The target was a YgjP-like metallopeptidase domain-containing protein.

Target sequence: MKVKENNEPPVVQLLNNEIVLRVPDGADLETRRSVLQDWYHLQLEMVIPPLITKWESILNVSVRRFSIRSMKTRWGSCTPKTRSIRFNLELVKRAPECLEYIVVHELVHLLEASHNSKFKTLMDRFYPKWKFYRKELRSLPIKA

Starting nanobody, numbered sequentially along the chain: EVQLVESGGGLVQAGGSLRLSCVASGINIQSNPLAWYRQPPGNERDWVATILILWEFYADSVKGRFTVSRDNAKNTLYLQMNSLEPEDTATYYCWDGMHKIWGQGTLVTVSS

Backbone model:
């Protein structure tokens, strides 16, 4: 990622396969981080709702609400009693299939709360390559 | 003065192809999260495809047939639609997720 300063409104661009962050002159590190995080959040907001709708239909479950947050130790979480799901903002940096794997994983928790054999059978049925994507996500730190 | 204008819709026979364009004016859509939606007659607006910086996502009903792309030099979002089916008949809208604006739509009619 490169950071370039100007007097125009903040923008994020892809140039020569690099993400370029344009910020106001003299913007401090916290402002640069906030602009980038807001932009990442927006990216996931465009994709997670359609994925939720797809998997609600396939799994015959209902998600009441979701949120996108920076999370230190998990890629997502599900609170089955409230049908609330949280997704890690860092998923924006991973492959699309990894993001979809996490969507499926958290929605399956609406059917089976623990990571028991029933959970694994559901994952095998609905997202057969899930172990591969789980390994991909574990091989990279969520955040330094 | 900020607007998105779709074009390229029309009547096409099943199995045919169309390329939709969405031209932005008053804003720069380079690298914005952009999407295509469609509204079949008498129905709700359905998601079709989303283009992000590094990835593209598609509704299952259009995977392998539709391709979303952008041309930053022309400030334009595209939807290439191949192997069209009568079920693809709809008004197609582009959406800029950064500015939260819709285009006015372009009608695609696929006849059997």
């Amino acid at each position: 990622m490169k950071v370039k300063e100007n007097n125009e409104p903040p923008v994020v661009q892809l140039l020569n396969n690099e993400i370029v962050l344009r910020v106001p002159d003299g913007a401090d590190l916290e402002t640069r981080r906030s602009v980038l995080q807001d932009w990442y959040h927006l990216q996931l907001e465009m994709v997670i709702p359609p994925l939720i709708t797809k998997w609600e239909s396939i799994l015959n479950v209902s998600v009441r609400r979701f949120s996108i947050r920076s999370m230190k130790t998990r890629w997502g979480s599900c609170t089955p009693k409230t049908r609330s799901i949280r997704f890690n903002l860092e998923l924006v940096k991973r492959a699309p299939e990894c993001l979809e794997y996490i969507v499926v994983h958290e929605l399956v928790h609406l059917l089976e709360a623990s990571h028991n054999s029933k959970f694994k059978t559901l994952m095998d049925r609905f997202y057969p390559k899930w172990k591969f994507y789980r390994k991909e996500l574990r091989s990279l730190p969520i955040k330094a | 003065e900020v607007q998105l204008v779709e074009s390229g819709g029309g009547l096409v026979q099943a199995g045919g192809s169309l390329r939709l364009s969405c031209v932005a004016s008053g804003i720069n859509i380079q690298s914005n999260p952009l999407a295509w939606y469609r509204q079949p007659p008498g129905n709700e607006r359905d998601w079709v495809a989303t283009i992000l910086i590094l990835w593209e996502f598609y509704a299952d009903s259009v995977k392998g047939r539709f391709t979303v792309s952008r041309d930053n030099a022309k400030n334009t979002l595209y939807l290439q639609m191949n192997s069209l089916e009568p079920e693809d008949t709809a008004t197609y809208y582009c959406w800029d997720g950064m500015h939260k604006i819709w285009g006015q739509g372009t009608l695609v009619t696929v006849s059997s």

Every structure and binding effect described here was computed, not measured.

The first mutant combined P33D, I53M and G97S, and was predicted to bind far more loosely than the starting design. Binder Pro33, in CDR1, had rested against target Leu42 and Met46, which Gly97 in CDR3 only grazed, while Ile53 in CDR2 had met target Leu14 and Trp39. No reliable binding arrangement emerged, and no single replacement could be blamed.

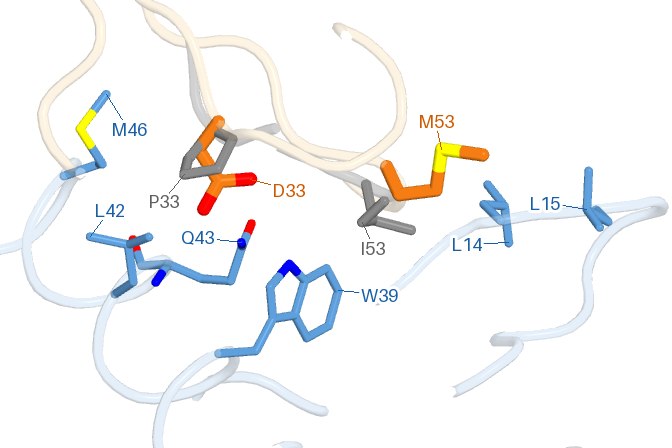
I53M and P33D are laid onto the earlier pose near target Leu14, Trp39, Leu42 and Met46, with old side chains gray, new ones orange and target residues blue. Dashes in these pictures mark polar contacts in a single prediction; some don't hold up in repeat predictions, and the text doesn't count them.

With F57L, predicted recognition of the target continued about unaltered. The smaller CDR2 side chain kept target Val47 and Pro96 but lost Leu99, and binder Leu52 shifted from target Val47 to Met46. The ring appeared dispensable, but the starting design was retained.

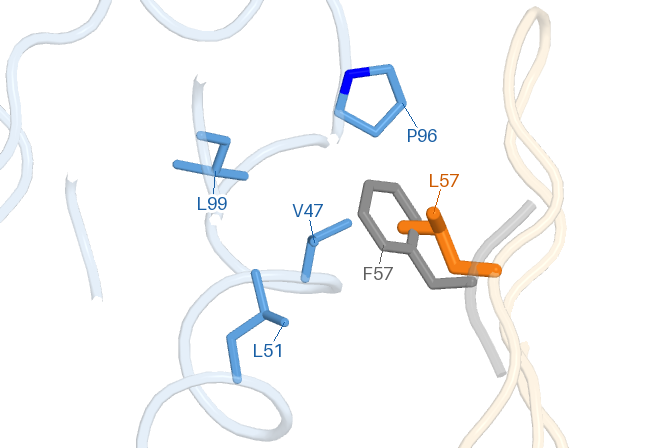
F57L is shown with target Val47, Pro96 and Leu99.

Next came L34N, A35S and L52F, which gave a far looser binder in the prediction. Binder Leu34 and Ala35, in CDR1, had only brushed target Met46, while Leu52 in CDR2 had lain against target Gln43 and Val47. The mutant could not be placed with confidence, leaving the cause unresolved.

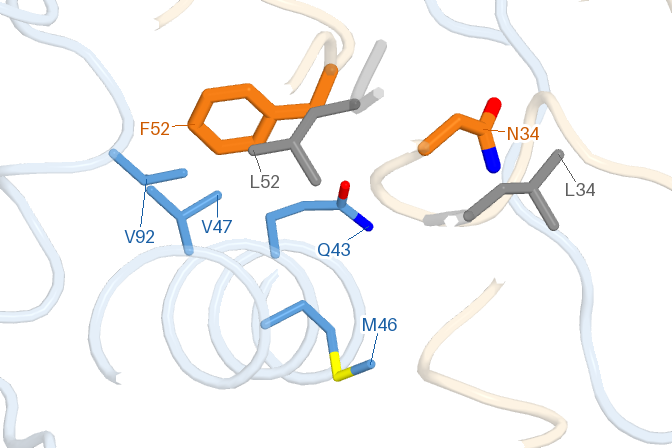
L52F and L34N are shown with target Gln43, Met46 and Val47.

G97F alone was strongly unfavorable for predicted binding. The glycine had sat just within reach of target Leu42 and Met46, and the mutant had no dependable pose. There was probably too little room for a large ring against this target helix.

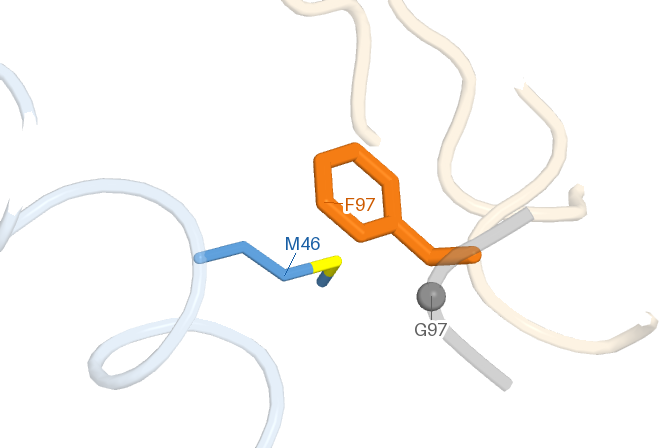
G97F is shown with target Met46.

The F57Y mutant was predicted to bind more tightly and became the best design so far. Tyrosine kept the phenylalanine's contacts with target Val47, Pro96 and Leu99. Hydrogen bonds appeared elsewhere in CDR2, from the Ile53 backbone to target Gln43 and from Trp55 to the backbone of target Arg94. The added hydroxyl may therefore have helped indirectly, by changing how the loop sat.

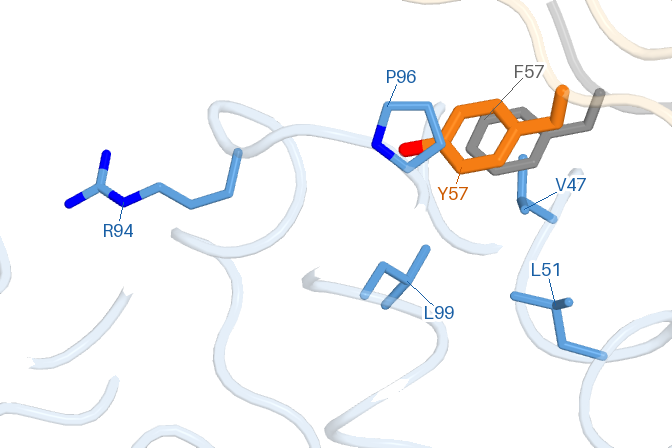
F57Y is shown with target Val47, Arg94, Pro96 and Leu99.

When Q30Y, S31A and K100F were added, modelled recognition deteriorated sharply. In CDR1, Tyr30 leaned on target Gln13, where glutamine had skimmed Leu14 and Leu15. Binder Ala31 kept target Gln13 but lost the serine's hydrogen bond to the Leu14 backbone. In CDR3, Phe100 found no steady partner, where lysine had grazed target Leu42. These modest changes did not clearly explain so large a drop.

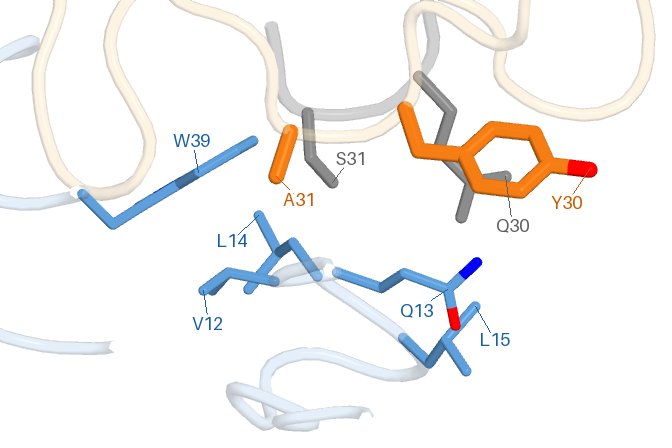
S31A and Q30Y are shown with target Gln13, Leu14 and Leu15.

The next mutant carried S31G, I53S and G97N, and was computed to bind about as tightly as the best design so far. Binder Gly31 gave up target Gln13 and the bond to Leu14. Binder Ser53 kept target Leu14 and Trp39 and added a side-chain hydrogen bond to Gln43. Binder Asn97 settled against target Met46 as binder Trp95 left it. Gains and losses may have cancelled, and none of the replacements was kept.

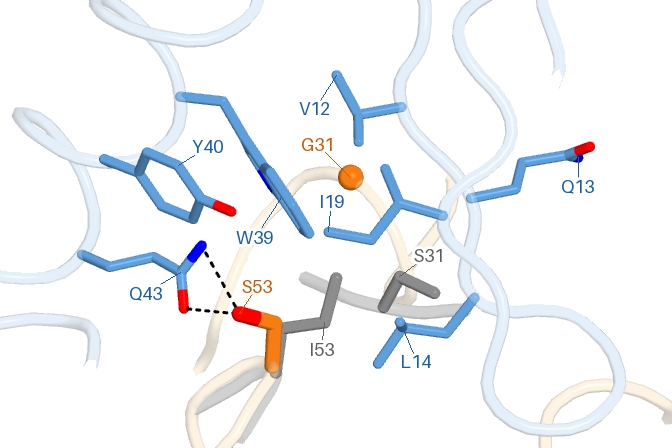
I53S and S31G are shown with target Gln13, Leu14, Trp39 and Gln43.

L34M was neutral for predicted binding and was set aside. Like leucine, the methionine made only glancing contact with target Met46, so the exchange apparently offered the interface little.

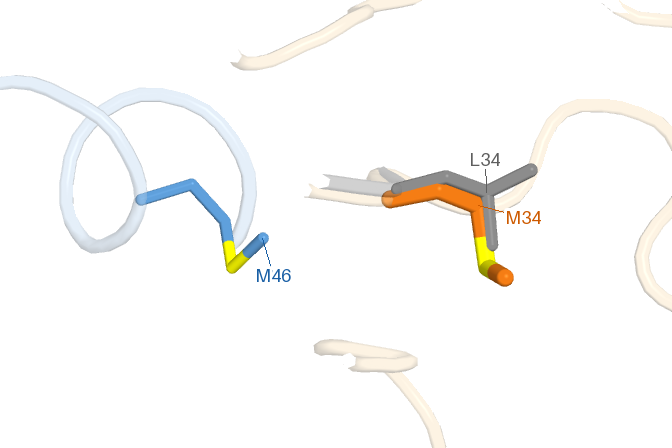
L34M is shown with target Met46.

The S31N mutant was predicted to be on par with the best design so far, which stood. Asparagine rested on target Leu14 in place of the serine's Gln13 contact and its bond to the Leu14 backbone, suggesting that this bond was not essential.

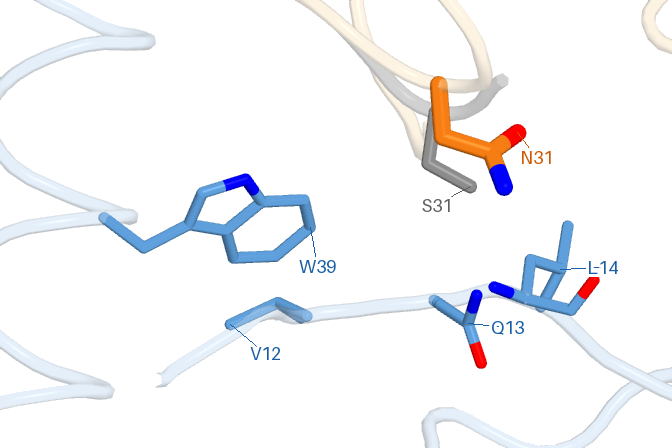
S31N is shown with target Gln13 and Leu14.

With A35Y, predicted recognition deteriorated severely. The small alanine had scarcely reached target Met46, and tyrosine left no credible complex. As at binder position 97, light contact probably did not mean space for an aromatic ring.

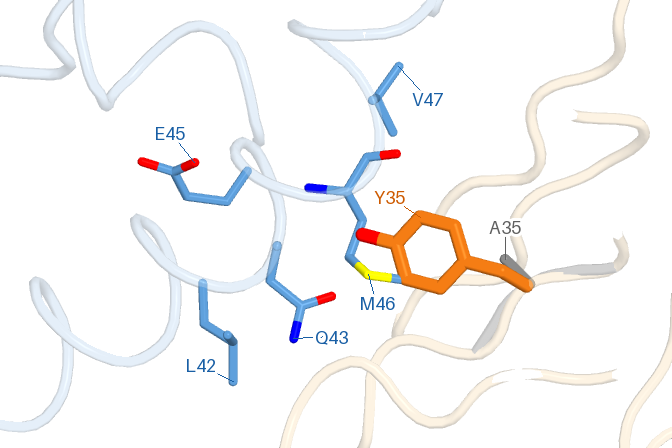
A35Y is laid onto the earlier pose near target Leu42, Glu45 and Met46.

T50N, L52Y and Y57V were evaluated together, and the resulting binder was expected to be far looser. All three original CDR2 residues had touched target Val47. Binder Thr50 and Leu52 had also covered target Met46, and binder Tyr57 had reached target Pro96 and Leu99. No trustworthy pose remained, perhaps because this largely hydrophobic patch was disturbed in several places at once.

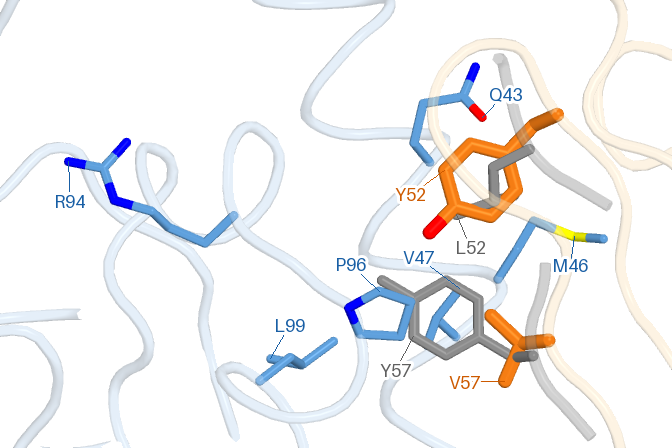
L52Y and Y57V are shown with target Met46, Val47, Pro96 and Leu99.

The combination of S31V, L54Y and W55N was favorable for predicted binding and joined F57Y in the best design so far. Binder Val31 lay against target Gln13 and Leu14 without the serine's hydrogen bond. In CDR2, Leu54 had met only target Lys93, whereas Tyr54 also reached Val92 and Tyr40, hydrogen bonding to the latter. Binder Asn55 covered less of the target than tryptophan but kept Pro96 and the bond to the Arg94 backbone. Target Leu14 also gained contact with binder Gln30 and lost it with Ile53. The benefit could be credited only to the set.

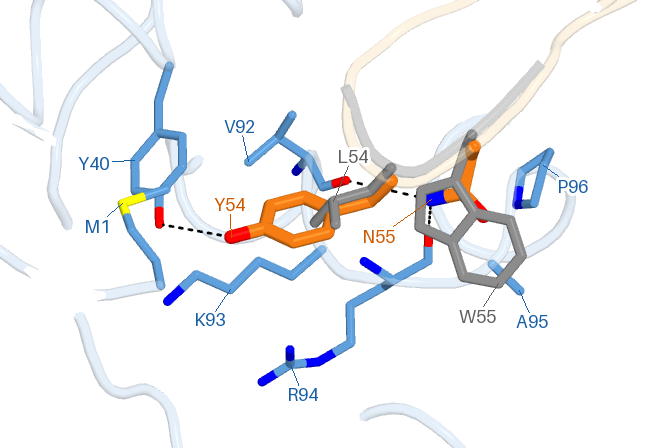
W55N and L54Y are shown with target Tyr40, Val92, Lys93, Arg94 and Pro96.

Y54Q left predicted binding level with this new design and was not adopted. Glutamine lost target Tyr40 and only skimmed Val92 and Lys93. Binder Thr50 gained a hydrogen bond to the backbone of target Met46, binder Leu52 lost contact with that residue, and binder Asp60 no longer sat near the like-charged target Glu100. Either the gains compensated, or the tyrosine mattered less than its contacts suggested.

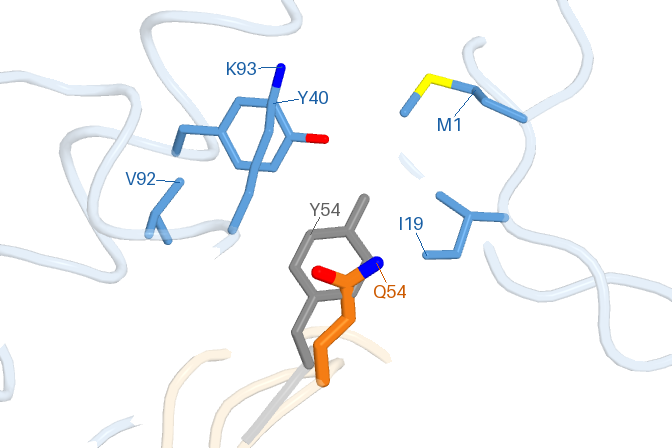
Y54Q is shown with target Tyr40, Val92 and Lys93.

Once T50S, I53T and Y54P were made, computed recognition deteriorated. Binder Ser50, lacking threonine's methyl group, drew back from target Met46 and Val47, and binder Leu52 also lost Met46. Binder Thr53 kept target Trp39 and its backbone bond to Gln43, but traded packing against Gln43 for Ile19. Binder Pro54 retained only a faint contact with target Val92. Thinner packing overall was a plausible cause.

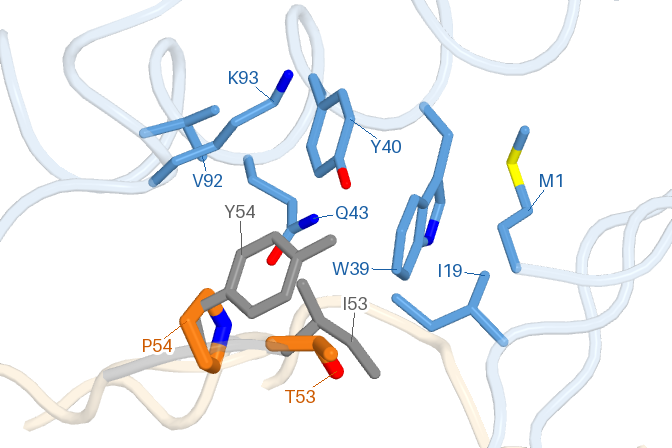
I53T and Y54P are shown with target Ile19, Trp39, Tyr40, Gln43 and Val92.

It was Q30E that came next, giving a binder predicted to be about as tight as the best design so far. Glutamate preserved both the contact with target Leu14 and the hydrogen bond to its backbone. The added charge seemed to matter little, and glutamine stayed.

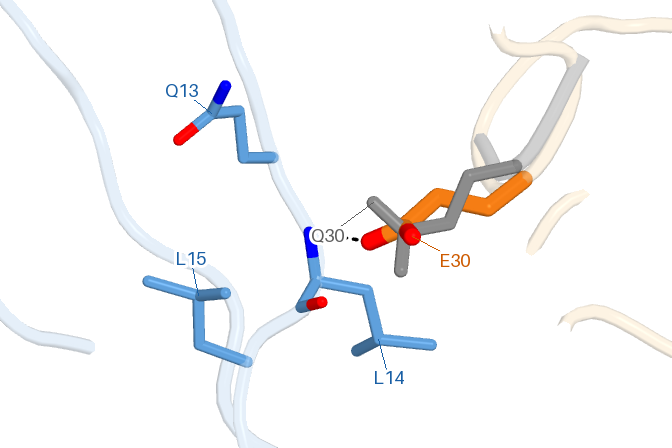
Q30E is shown with target Gln13, Leu14 and Leu15.

L52A was favorable for modelled binding and was carried forward. Leucine had touched target Gln43, Met46 and Val47, whereas alanine kept only Gln43. However, binder Thr50 gained a hydrogen bond to the target Met46 backbone, and binder Lys100 formed a salt bridge with target Glu45. Removing bulk may have let the surrounding residues sit better against the helix.

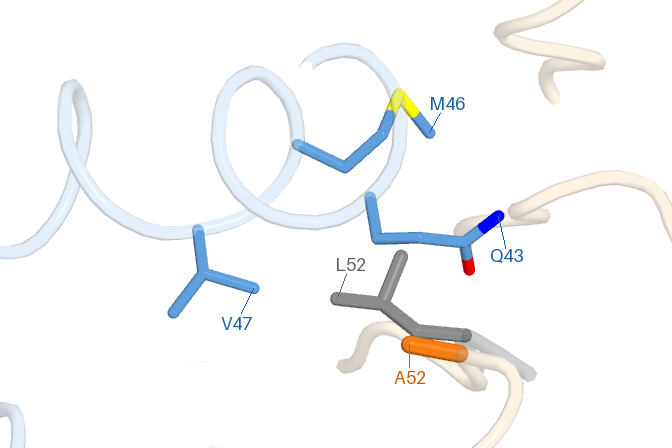
L52A is shown with target Gln43, Met46 and Val47.

The mutant with P33L, Y54F and Y57Q was predicted to bind far more loosely than the best design so far. Binder Pro33 had fitted against target Leu42, Gln43 and Met46. Binder Tyr54 had hydrogen bonded to target Tyr40, and binder Tyr57 had covered target Val47, Pro96 and Leu99. No convincing complex emerged, and the three effects could not be separated.

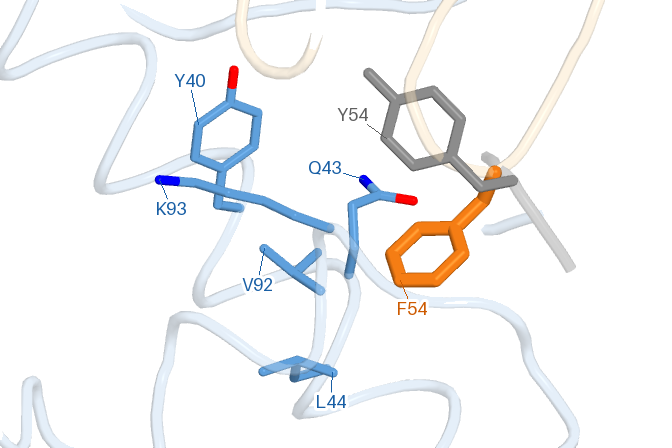
Y54F is shown with target Tyr40, Val92 and Lys93.

The best design overall carried S31V, L52A, L54Y, W55N and F57Y. It had a confidently modelled interface and was predicted to bind far better than the start.

Final sequence: EVQLVESGGGLVQAGGSLRLSCVASGINIQVNPLAWYRQPPGNERDWVATIAIYNEYYADSVKGRFTVSRDNAKNTLYLQMNSLEPEDTATYYCWDGMHKIWGQGTLVTVSS

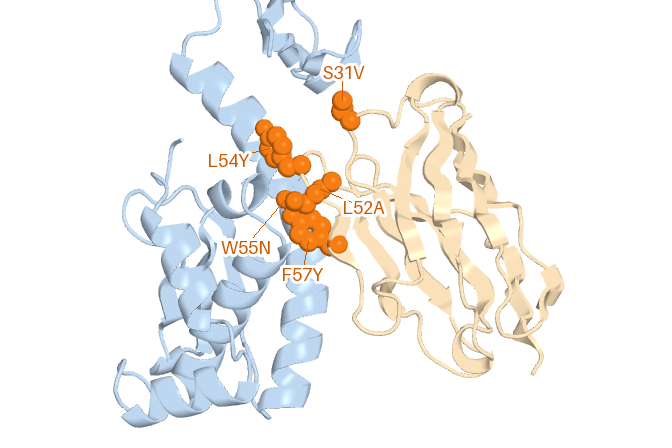
The whole final complex is shown with the target pale blue, the binder pale orange and the side chains that differ from the start as orange spheres.

Overall, the predictions favored a close fit along the target's helical stretch from Trp39 to Val47, supplied by binder Val31, Pro33, Thr50, Ala52, Ile53, Trp95 and Met98. This mostly nonpolar packing was supported by hydrogen bonds to target Trp39, Gln43 and Met46. Binder Trp47 covered target Pro50, while binder Asp60 and Lys100 formed salt bridges with target Lys54 and Glu45, respectively.

The clearest preferences, each isolated by a single replacement, were a small alanine at binder position 52 and tyrosine at 57, facing target Val47, Pro96 and Leu99. Binder Val31, Tyr54 and Asn55 were favored as a group, pairing a hydrophobic side chain against the target strand around Leu14 with hydrogen-bonding ones near target Tyr40 and Arg94. Glutamine served about as well at binder position 54, and conservative replacements at 30 and 34 made little difference.

The predictions argued most directly against aromatic bulk at binder positions 35 and 97, beside target Met46. Replacing binder Pro33 or Thr50, or putting a ring at 52, also accompanied weaker predicted binding, although those replacements were only tried alongside others.